A surface made largely of leucine, alanine and valine gives a binder few directional bonds to steer by. Recognition must come mostly from fitting one nonpolar shape to another while accommodating the polar groups scattered among them. The target here, a bacteriophage protein, presents such a surface along its helices, and the binder is a three-helix miniprotein of 72 residues. All structures and outcomes described are a structural model's predictions, plausible but not verified by measurement.

Target sequence: MEFEIKGVNYRTAKLDVFQQLKVSRKLLPVLAGLVSEFSTLKAQAAAGNSGAVLESVLPKIADTLAALPDEDVNAVIYPCLSVVSRQHEKGWTKVFDQGVLMFDDTDLFTMLQLVARVVADSLGNFLKELPASETSTPPVA

Starting binder: SDELMERFGERIEEIVKGASPITKMFLIVMAEAFKEDLEEMKEEDEEVDEKFYEILISIVEVILSKLYENNN

The two are predicted to dock like this:
Amino acid sequence: MEFEIKGVNYRTAKLDVFQQLKVSRKLLPVLAGLVSEFSTLKAQAAAGNSGAVLESVLPKIADTLAALPDEDVNAVIYPCLSVVSRQHEKGWTKVFDQGVLMFDDTDLFTMLQLVARVVADSLGNFLKELPASETSTPPVA
Amino acid sequence: SDELMERFGERIEEIVKGASPITKMFLIVMAEAFKEDLEEMKEEDEEVDEKFYEILISIVEVILSKLYENNN
Repeated sequence: MEFEIKGVNYRTAKLDVFQQLKVSRKLLPVLAGLVSEFSTLKAQAAAGNSGAVLESVLPKIADTLAALPDEDVNAVIYPCLSVVSRQHEKGWTKVFDQGVLMFDDTDLFTMLQLVARVVADSLGNFLKELPASETSTPPVA
Repeated sequence: SDELMERFGERIEEIVKGASPITKMFLIVMAEAFKEDLEEMKEEDEEVDEKFYEILISIVEVILSKLYENNN
């Protein structure tokens, strides 16, 4: 997948299955709780029972956010950055290698936009399947 | 209800105030991306009542509101 941020062209590969597992494991508590209840939550929302939906969902989201230390954030960021390249001179150059950002113009916001694009590309089929009332486990190839 | 969402917002504010700058920015970027996905699904998903997506979007908006208030 290729895209542009601030006039710079980037390219991402998909995370491999072990990287997908590491990333999804940090997201899994929210996703698993929501997917297992999707049919019930959808029916409650359609019936206008937003209170029951909120009672089920809000504690799970709050608990997950409260339990997100910086180490877990880095555990998502590093694998995602490892599959990103940017157009540089006449080729594609890795933006992140061995724990080091290879370009000094990559600010925090740009770095996190790259991460979001990798997550969307690698786990996008997973997100599209959330309404299907299936368990949210990353596929194992 | 409005009361549940208000208490959620208070809980989120406590969490955000204790979070590092990198964690706050991470949450902003991911929540904005998720909100865009929800808005697209709300328009495109004919099998799910849009009220489901509206509830999820409202939750994400509360989270973003607290993140932006505490990012200054």

The first round pairs F8L with R11L in the binder's first helix. Phe8 rests against the target's Leu58, Ile61 and Ala62, while Arg11 grazes its Ala62 and Ala66. The pair is predicted to make the design bind far worse, and the starting sequence remains the running best. The variant has no reliable bound arrangement, so neither substitution can be singled out.

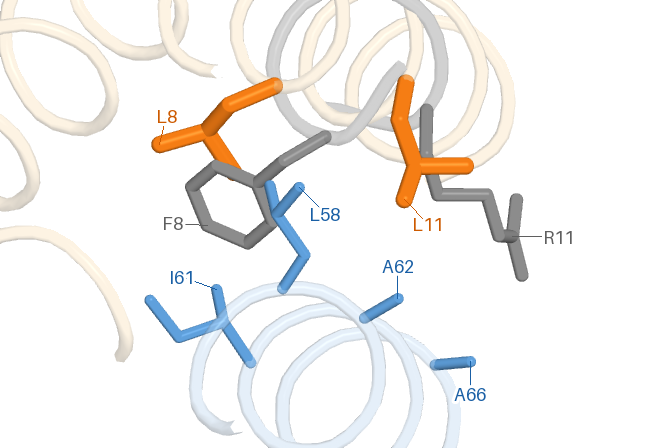
F8L and R11L beside target Leu58, Ile61, Ala62 and Ala66, with old side chains gray, new ones orange and target residues blue. Each close-up shows one of several predicted models, with close polar atoms joined by dashes; some don't hold up in repeat predictions, and the text doesn't count them.

I63V shortens a third-helix side chain that lightly touches target Ile61 and Leu65. Modelled binding moves neither up nor down appreciably, and isoleucine stays. Valine still brushes Leu65, suggesting that the missing methyl group contributes little.

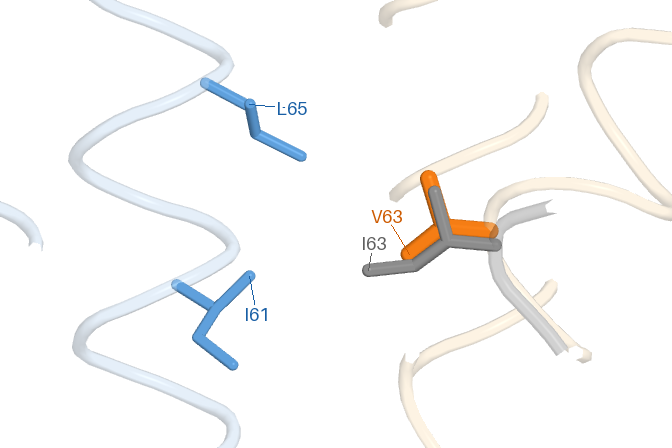
I63V with target Ile61 and Leu65.

K51W puts an indole in place of a third-helix lysine lying against target Ala45. This variant is predicted to be a weaker binder than the running best and is set aside. It cannot be placed on the target with confidence, which leaves the cause unclear.

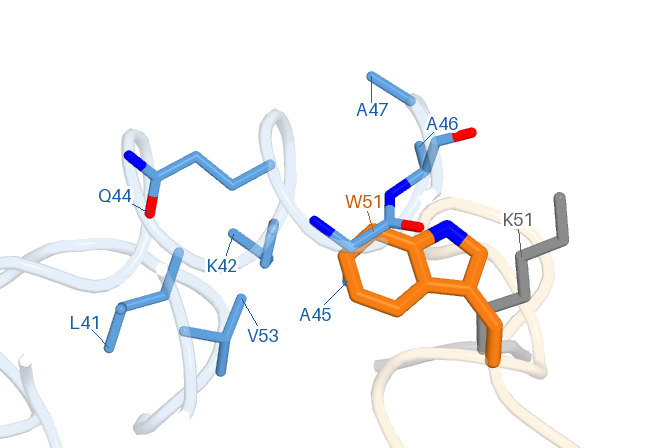
K51W, laid onto the earlier design's pose, near target Leu41, Lys42, Ala45 and Val53.

F8S changes only the binder ring that covers target Leu58, Ile61 and Ala62. Once it is in the sequence, affinity is expected to be lower, so Phe8 stays. Again no dependable pose emerges, but a small polar serine is probably a poor cover for this hydrocarbon patch.

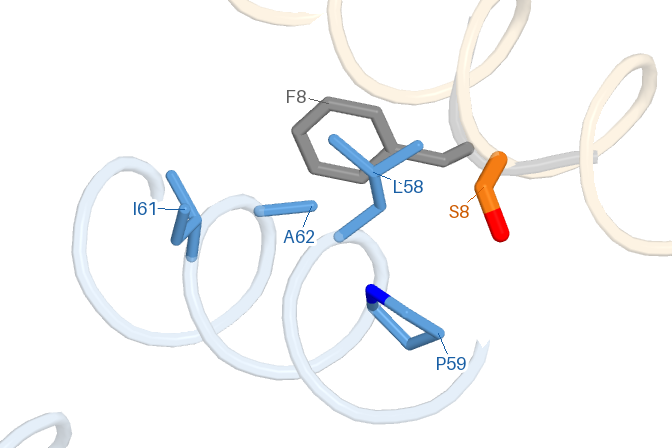
F8S with target Leu58, Pro59, Ile61 and Ala62.

L56A trims a third-helix leucine that has no persistent contact with the target. The substitution favors predicted binding and gives a new running best. Ala56 now meets target Phe38, as though the smaller side chain makes room for the ring. Contacts shift elsewhere too: binder Ile12 reaches target Ala62 and the backbone of binder Ser20 hydrogen-bonds to target Asp70, while binder Ile15 leaves target Leu65.

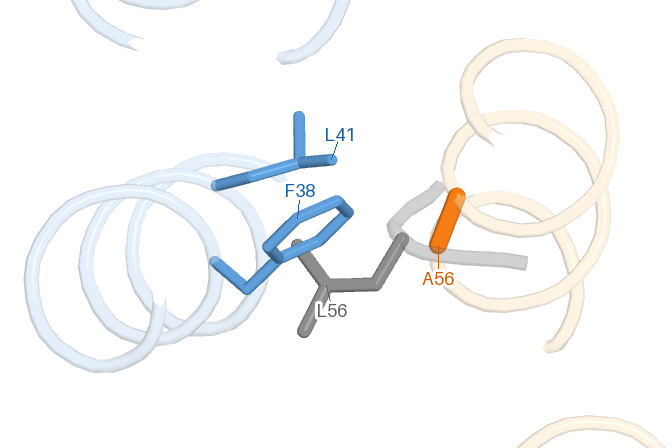
L56A with target Phe38 and Leu41.

On that background, F52Y adds a hydroxyl to a third-helix ring touching target Phe38, Leu41 and Lys42. It makes the design bind better in the model and is carried forward. Tyr52 keeps Leu41 and Lys42 but gains no partner, so the contacts do not explain the improvement.

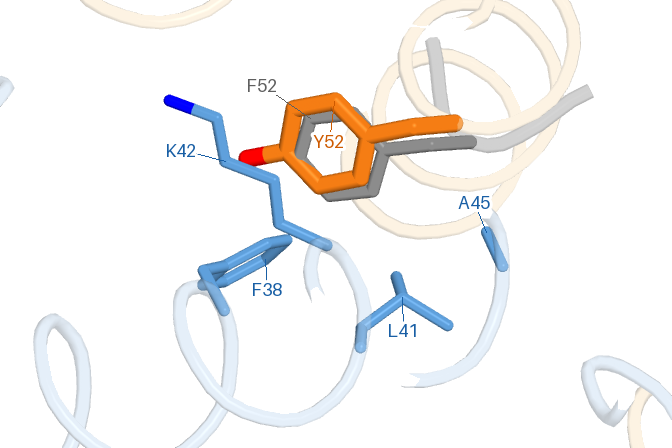
F52Y among target Phe38, Leu41, Lys42 and Ala45.

The next round combines F34L with the reversion Y52F. Phe34, in the binder's second helix, lies against target Phe38 and Pro139, and Tyr52 against target Leu41 and Lys42. Computed binding moves sharply downward, and the pair is discarded. Leu34 meets target Leu130 instead, while Phe52 adds target Phe38 and Pro131. This round alone cannot apportion the loss.

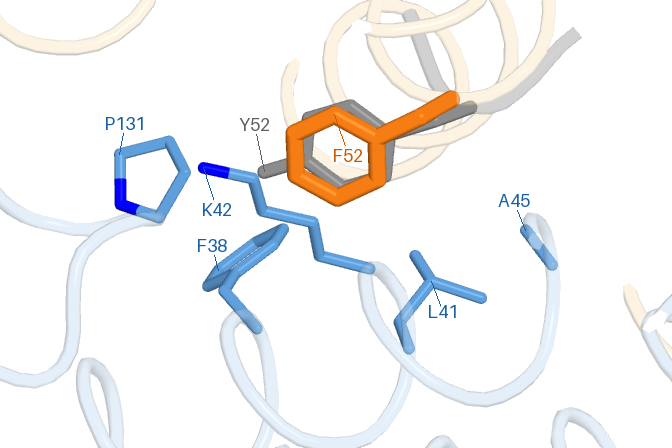
Y52F with target Phe38, Leu41, Lys42 and Pro131.

F34L by itself removes the same ring from target Phe38 and Pro139, leaving binder Tyr52 in place. The variant is predicted to be a far weaker binder than the running best and is dropped. Leu34 holds no lasting contact, and binder Ile59 also loses Phe38. This substitution suffices for a large loss, probably because leucine lacks the reach and flat face to engage the target's ring.

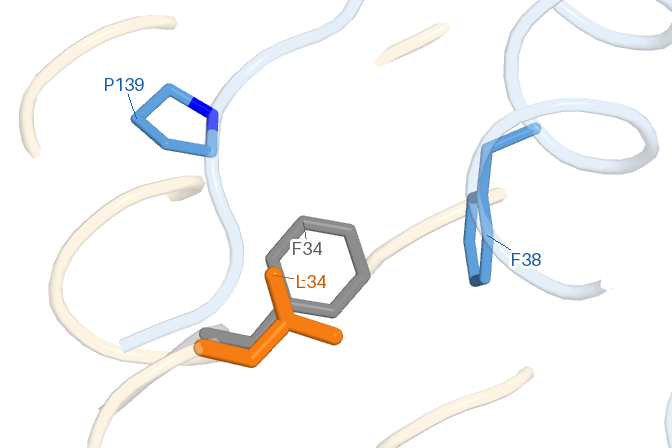
F34L with target Phe38 and Pro139.

A19K lies in the loop between the binder's first two helices, where alanine just reaches target Asp70. With lysine in the sequence, predicted affinity is higher, and this becomes the running best. Lys19 leans on target Ala66 and hydrogen-bonds to the backbone of target Leu65, Ala66 and Leu68. Its ammonium group plausibly caps the carbonyls exposed where a target helix ends, outweighing a hydrogen bond lost between binder Ser20 and target Asp70.

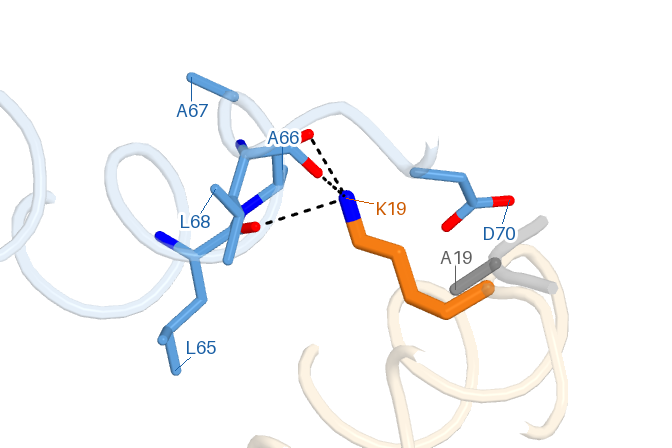
A19K with target Leu65, Ala66, Leu68 and Asp70.

F34M exchanges the binder ring resting on target Phe38 for a flexible thioether. The substitution disfavors binding in the model and is not kept. Met34 still touches Phe38, which may be why it costs less than leucine, although an aromatic face appears to fit better than either.

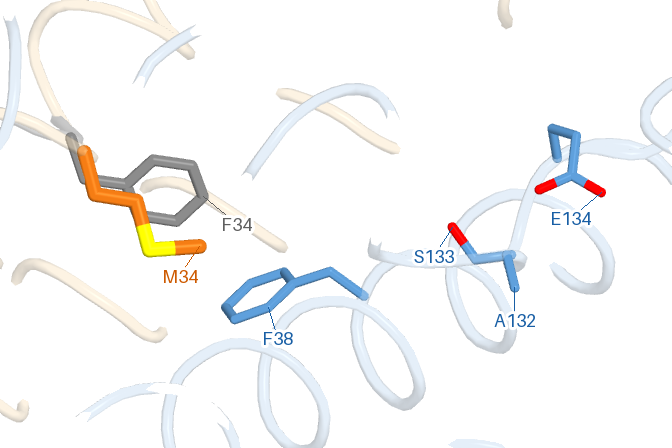
F34M with target Phe38, Ala132, Ser133 and Glu134.

V29R alters a second-helix valine nestled among target Phe109, Gln113 and Ala116. It is predicted to make the design bind far worse, so valine stays. Arg29 retains only Phe109, and binder Met30 loses Ala116. A long, charged side chain probably cannot fit this close, largely nonpolar junction without disturbing its neighbor.

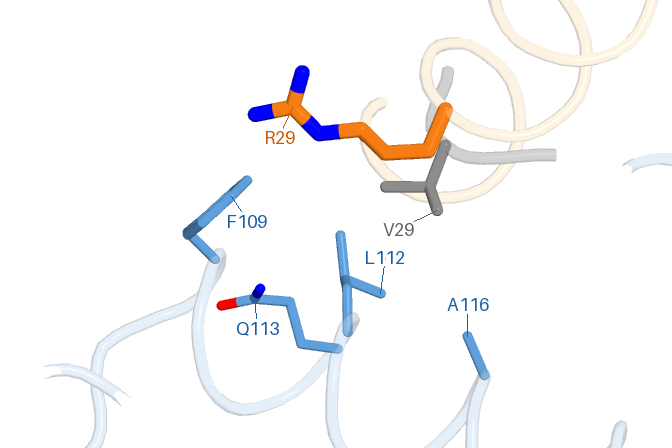
V29R with target Phe109, Leu112, Gln113 and Ala116.

F26V and V29Q come together in the same helix. Binder Phe26 spans target Val73 and Ala116, and Val29 adjoins target Phe109, Gln113 and Ala116. Per the model, binding falls far below that of the running best, and both are rejected. Each new residue touches only Ala116. Binder Ile22 gains target Ile77, but binder Met25 and Met30 lose target Leu108 and Ala116, respectively. Lost bulk, added polarity or both may unsettle the helix's fit.

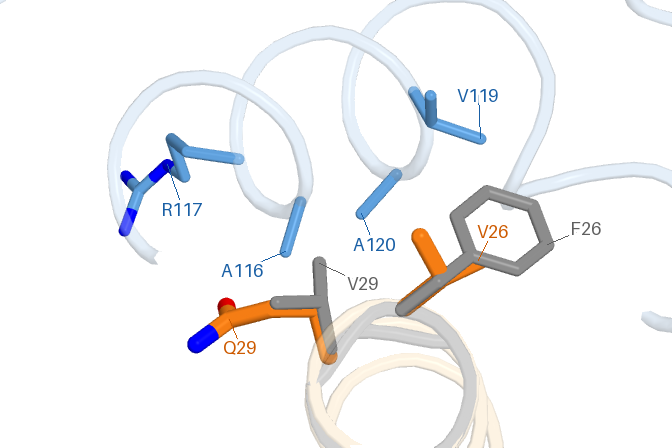
F26V and V29Q, with the old binder laid onto the new pose, near target Ala116, Arg117, Val119 and Ala120.

Y52W enlarges the binder ring beside target Leu41 and Lys42. The variant is about equal to the running best in predicted binding, and tyrosine is retained. Trp52 has the same partners, so the site seems to tolerate a larger ring without rewarding it.

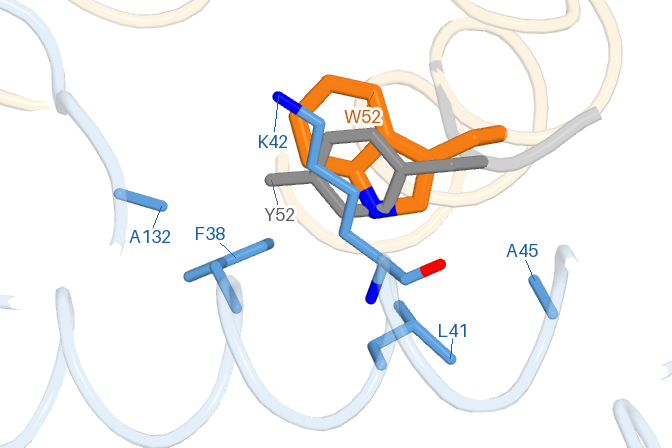
Y52W with target Phe38, Leu41, Lys42 and Ala45.

D37L changes a second-helix aspartate with no regular target partner, and the accompanying I59L changes a third-helix isoleucine touching target Phe38, Leu58 and Ile61. With both in place, expected affinity is lower, and neither is adopted. Leu37 finds no partner either, Leu59 loses Ile61, and the binder's first helix gives up contacts at target Leu54, Leu58 and Ala62. Altered branching may disturb the packing, though removing the charge could also matter.

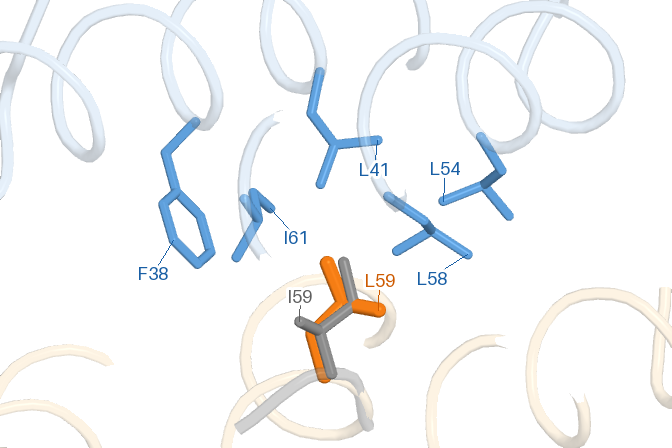
I59L with target Phe38, Leu58 and Ile61.

A33M and D49F replace a second-helix alanine with no sustained target contact and a third-helix aspartate that skims target Ala45 and Ala46. Together they favor modelled binding, and both enter the running best. Met33 reaches target Ala116, whereas Phe49 makes no consistent contact. Binder Arg11 and Tyr52 gain target Ala62 and Phe38, respectively, and binder Val48 leaves target Lys42. Methionine may fill a gap, but its effect is not separated from that of Phe49.

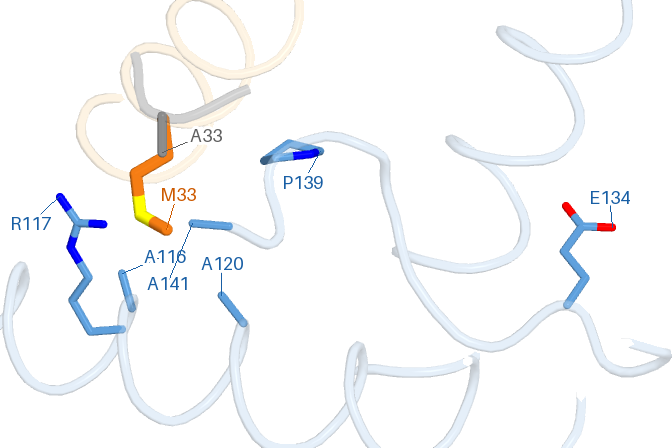
A33M with target Ala116, Arg117 and Ala120.

I15N and F26W act on the first and second helices, where Ile15 covers target Ala62 and Ala66, and Phe26 meets target Val73 and Ala116. The pair makes the design bind worse in the prediction and is left behind. Asn15 hydrogen-bonds to target Asp63 and the backbone of Ala62, and Trp26 reaches target Leu27, Leu68, Val73, Leu112, Val115 and Val119. Binder Lys19, however, loses its bond to target Leu65. The new contacts may not repay the cost of desolvating an amide or accommodating an indole.

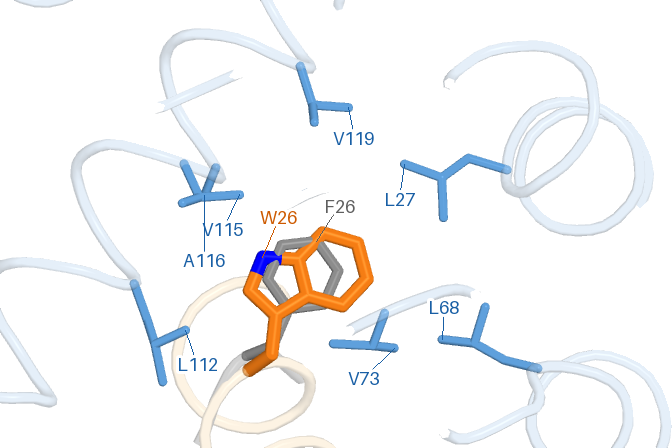
F26W among target Leu27, Leu68, Val73, Leu112, Val115 and Val119.

I22M replaces a second-helix isoleucine that sits on target Leu112. Computed binding stays roughly level, and the running best stands. Met22 adds target Ile77 and Leu108 while binder Val29 loses target Ala116, possibly an even trade.

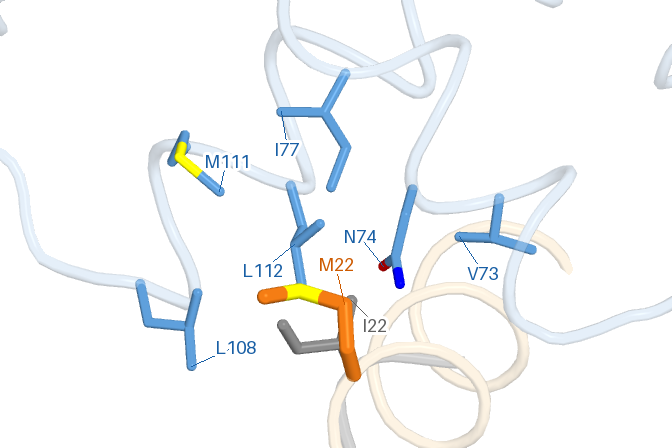
I22M with target Ile77, Leu108 and Leu112.

M33Y puts a phenol where the binder's methionine meets target Ala116. The variant is predicted to bind much like the running best, so methionine remains. Tyr33 keeps Ala116 and hydrogen-bonds to the backbone of target Gln113, while binder Arg11 loses target Ala62. The new bond may do little more than replace one to water.

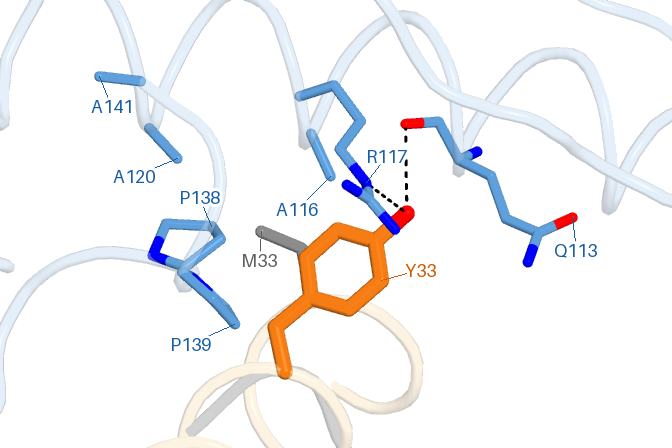
M33Y with target Gln113, Ala116, Arg117 and Ala120.

L27A and E44K both fall in the second helix, where Leu27 brushes target Leu65 and Leu68 and Glu44 has no stable target contact. The combination is predicted to disfavor binding and is not taken up. Ala27 grazes only Leu68, and Lys44 remains unengaged. Binder Thr23 and Phe26 gain packing partners, but binder Lys19 again loses its bond to target Leu65. Either a cavity or the charge reversal might be responsible.

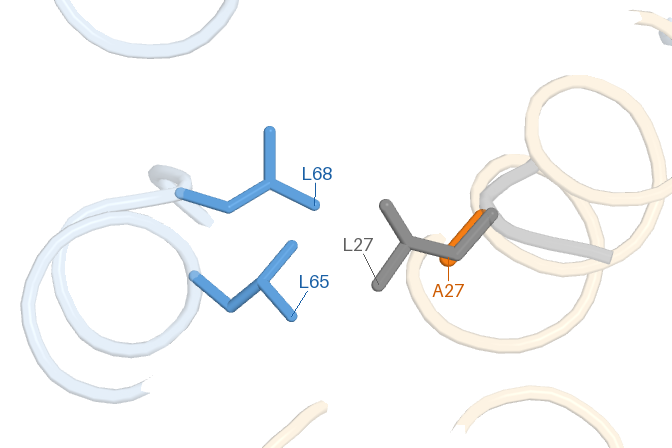
L27A with target Leu65 and Leu68.

The best design overall carries A19K, A33M, D49F, F52Y and L56A. It is predicted to bind far better than the starting sequence, and its interface is modelled with confidence.

Final binder: SDELMERFGERIEEIVKGKSPITKMFLIVMAEMFKEDLEEMKEEDEEVFEKYYEIAISIVEVILSKLYENNN

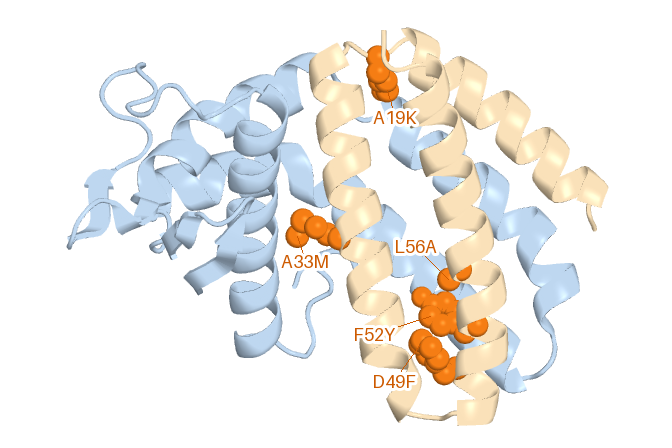
The final complex, with the target pale blue, the binder pale orange and side chains that differ from the start as orange spheres.

The predictions favor a closely fitted nonpolar face with polar anchors. Around target Phe38, they prefer phenylalanine at binder position 34 to leucine or methionine, a small alanine at 56, and tyrosine or tryptophan at 52. Binder Phe8 and Ile59 cover target Leu58 and Ile61, and position 8 is best left large and nonpolar. Near target Ala116, the favored arrangement has a compact valine at binder position 29, phenylalanine at 26, and methionine or tyrosine at 33, although Phe26 is varied only alongside other substitutions. Lysine at binder position 19 supplies hydrogen bonds to the end of a target helix, with binder Ser20 and Thr23 engaging target Asp70 nearby and binder Arg11 forming a salt bridge to target Asp63.

The predictions argue against removing the rings at binder positions 8 and 34, and against arginine at 29 or tryptophan at 51. They also give no reason to pursue extra contacts for their own sake, since variants that gain partners in one place often surrender them in another.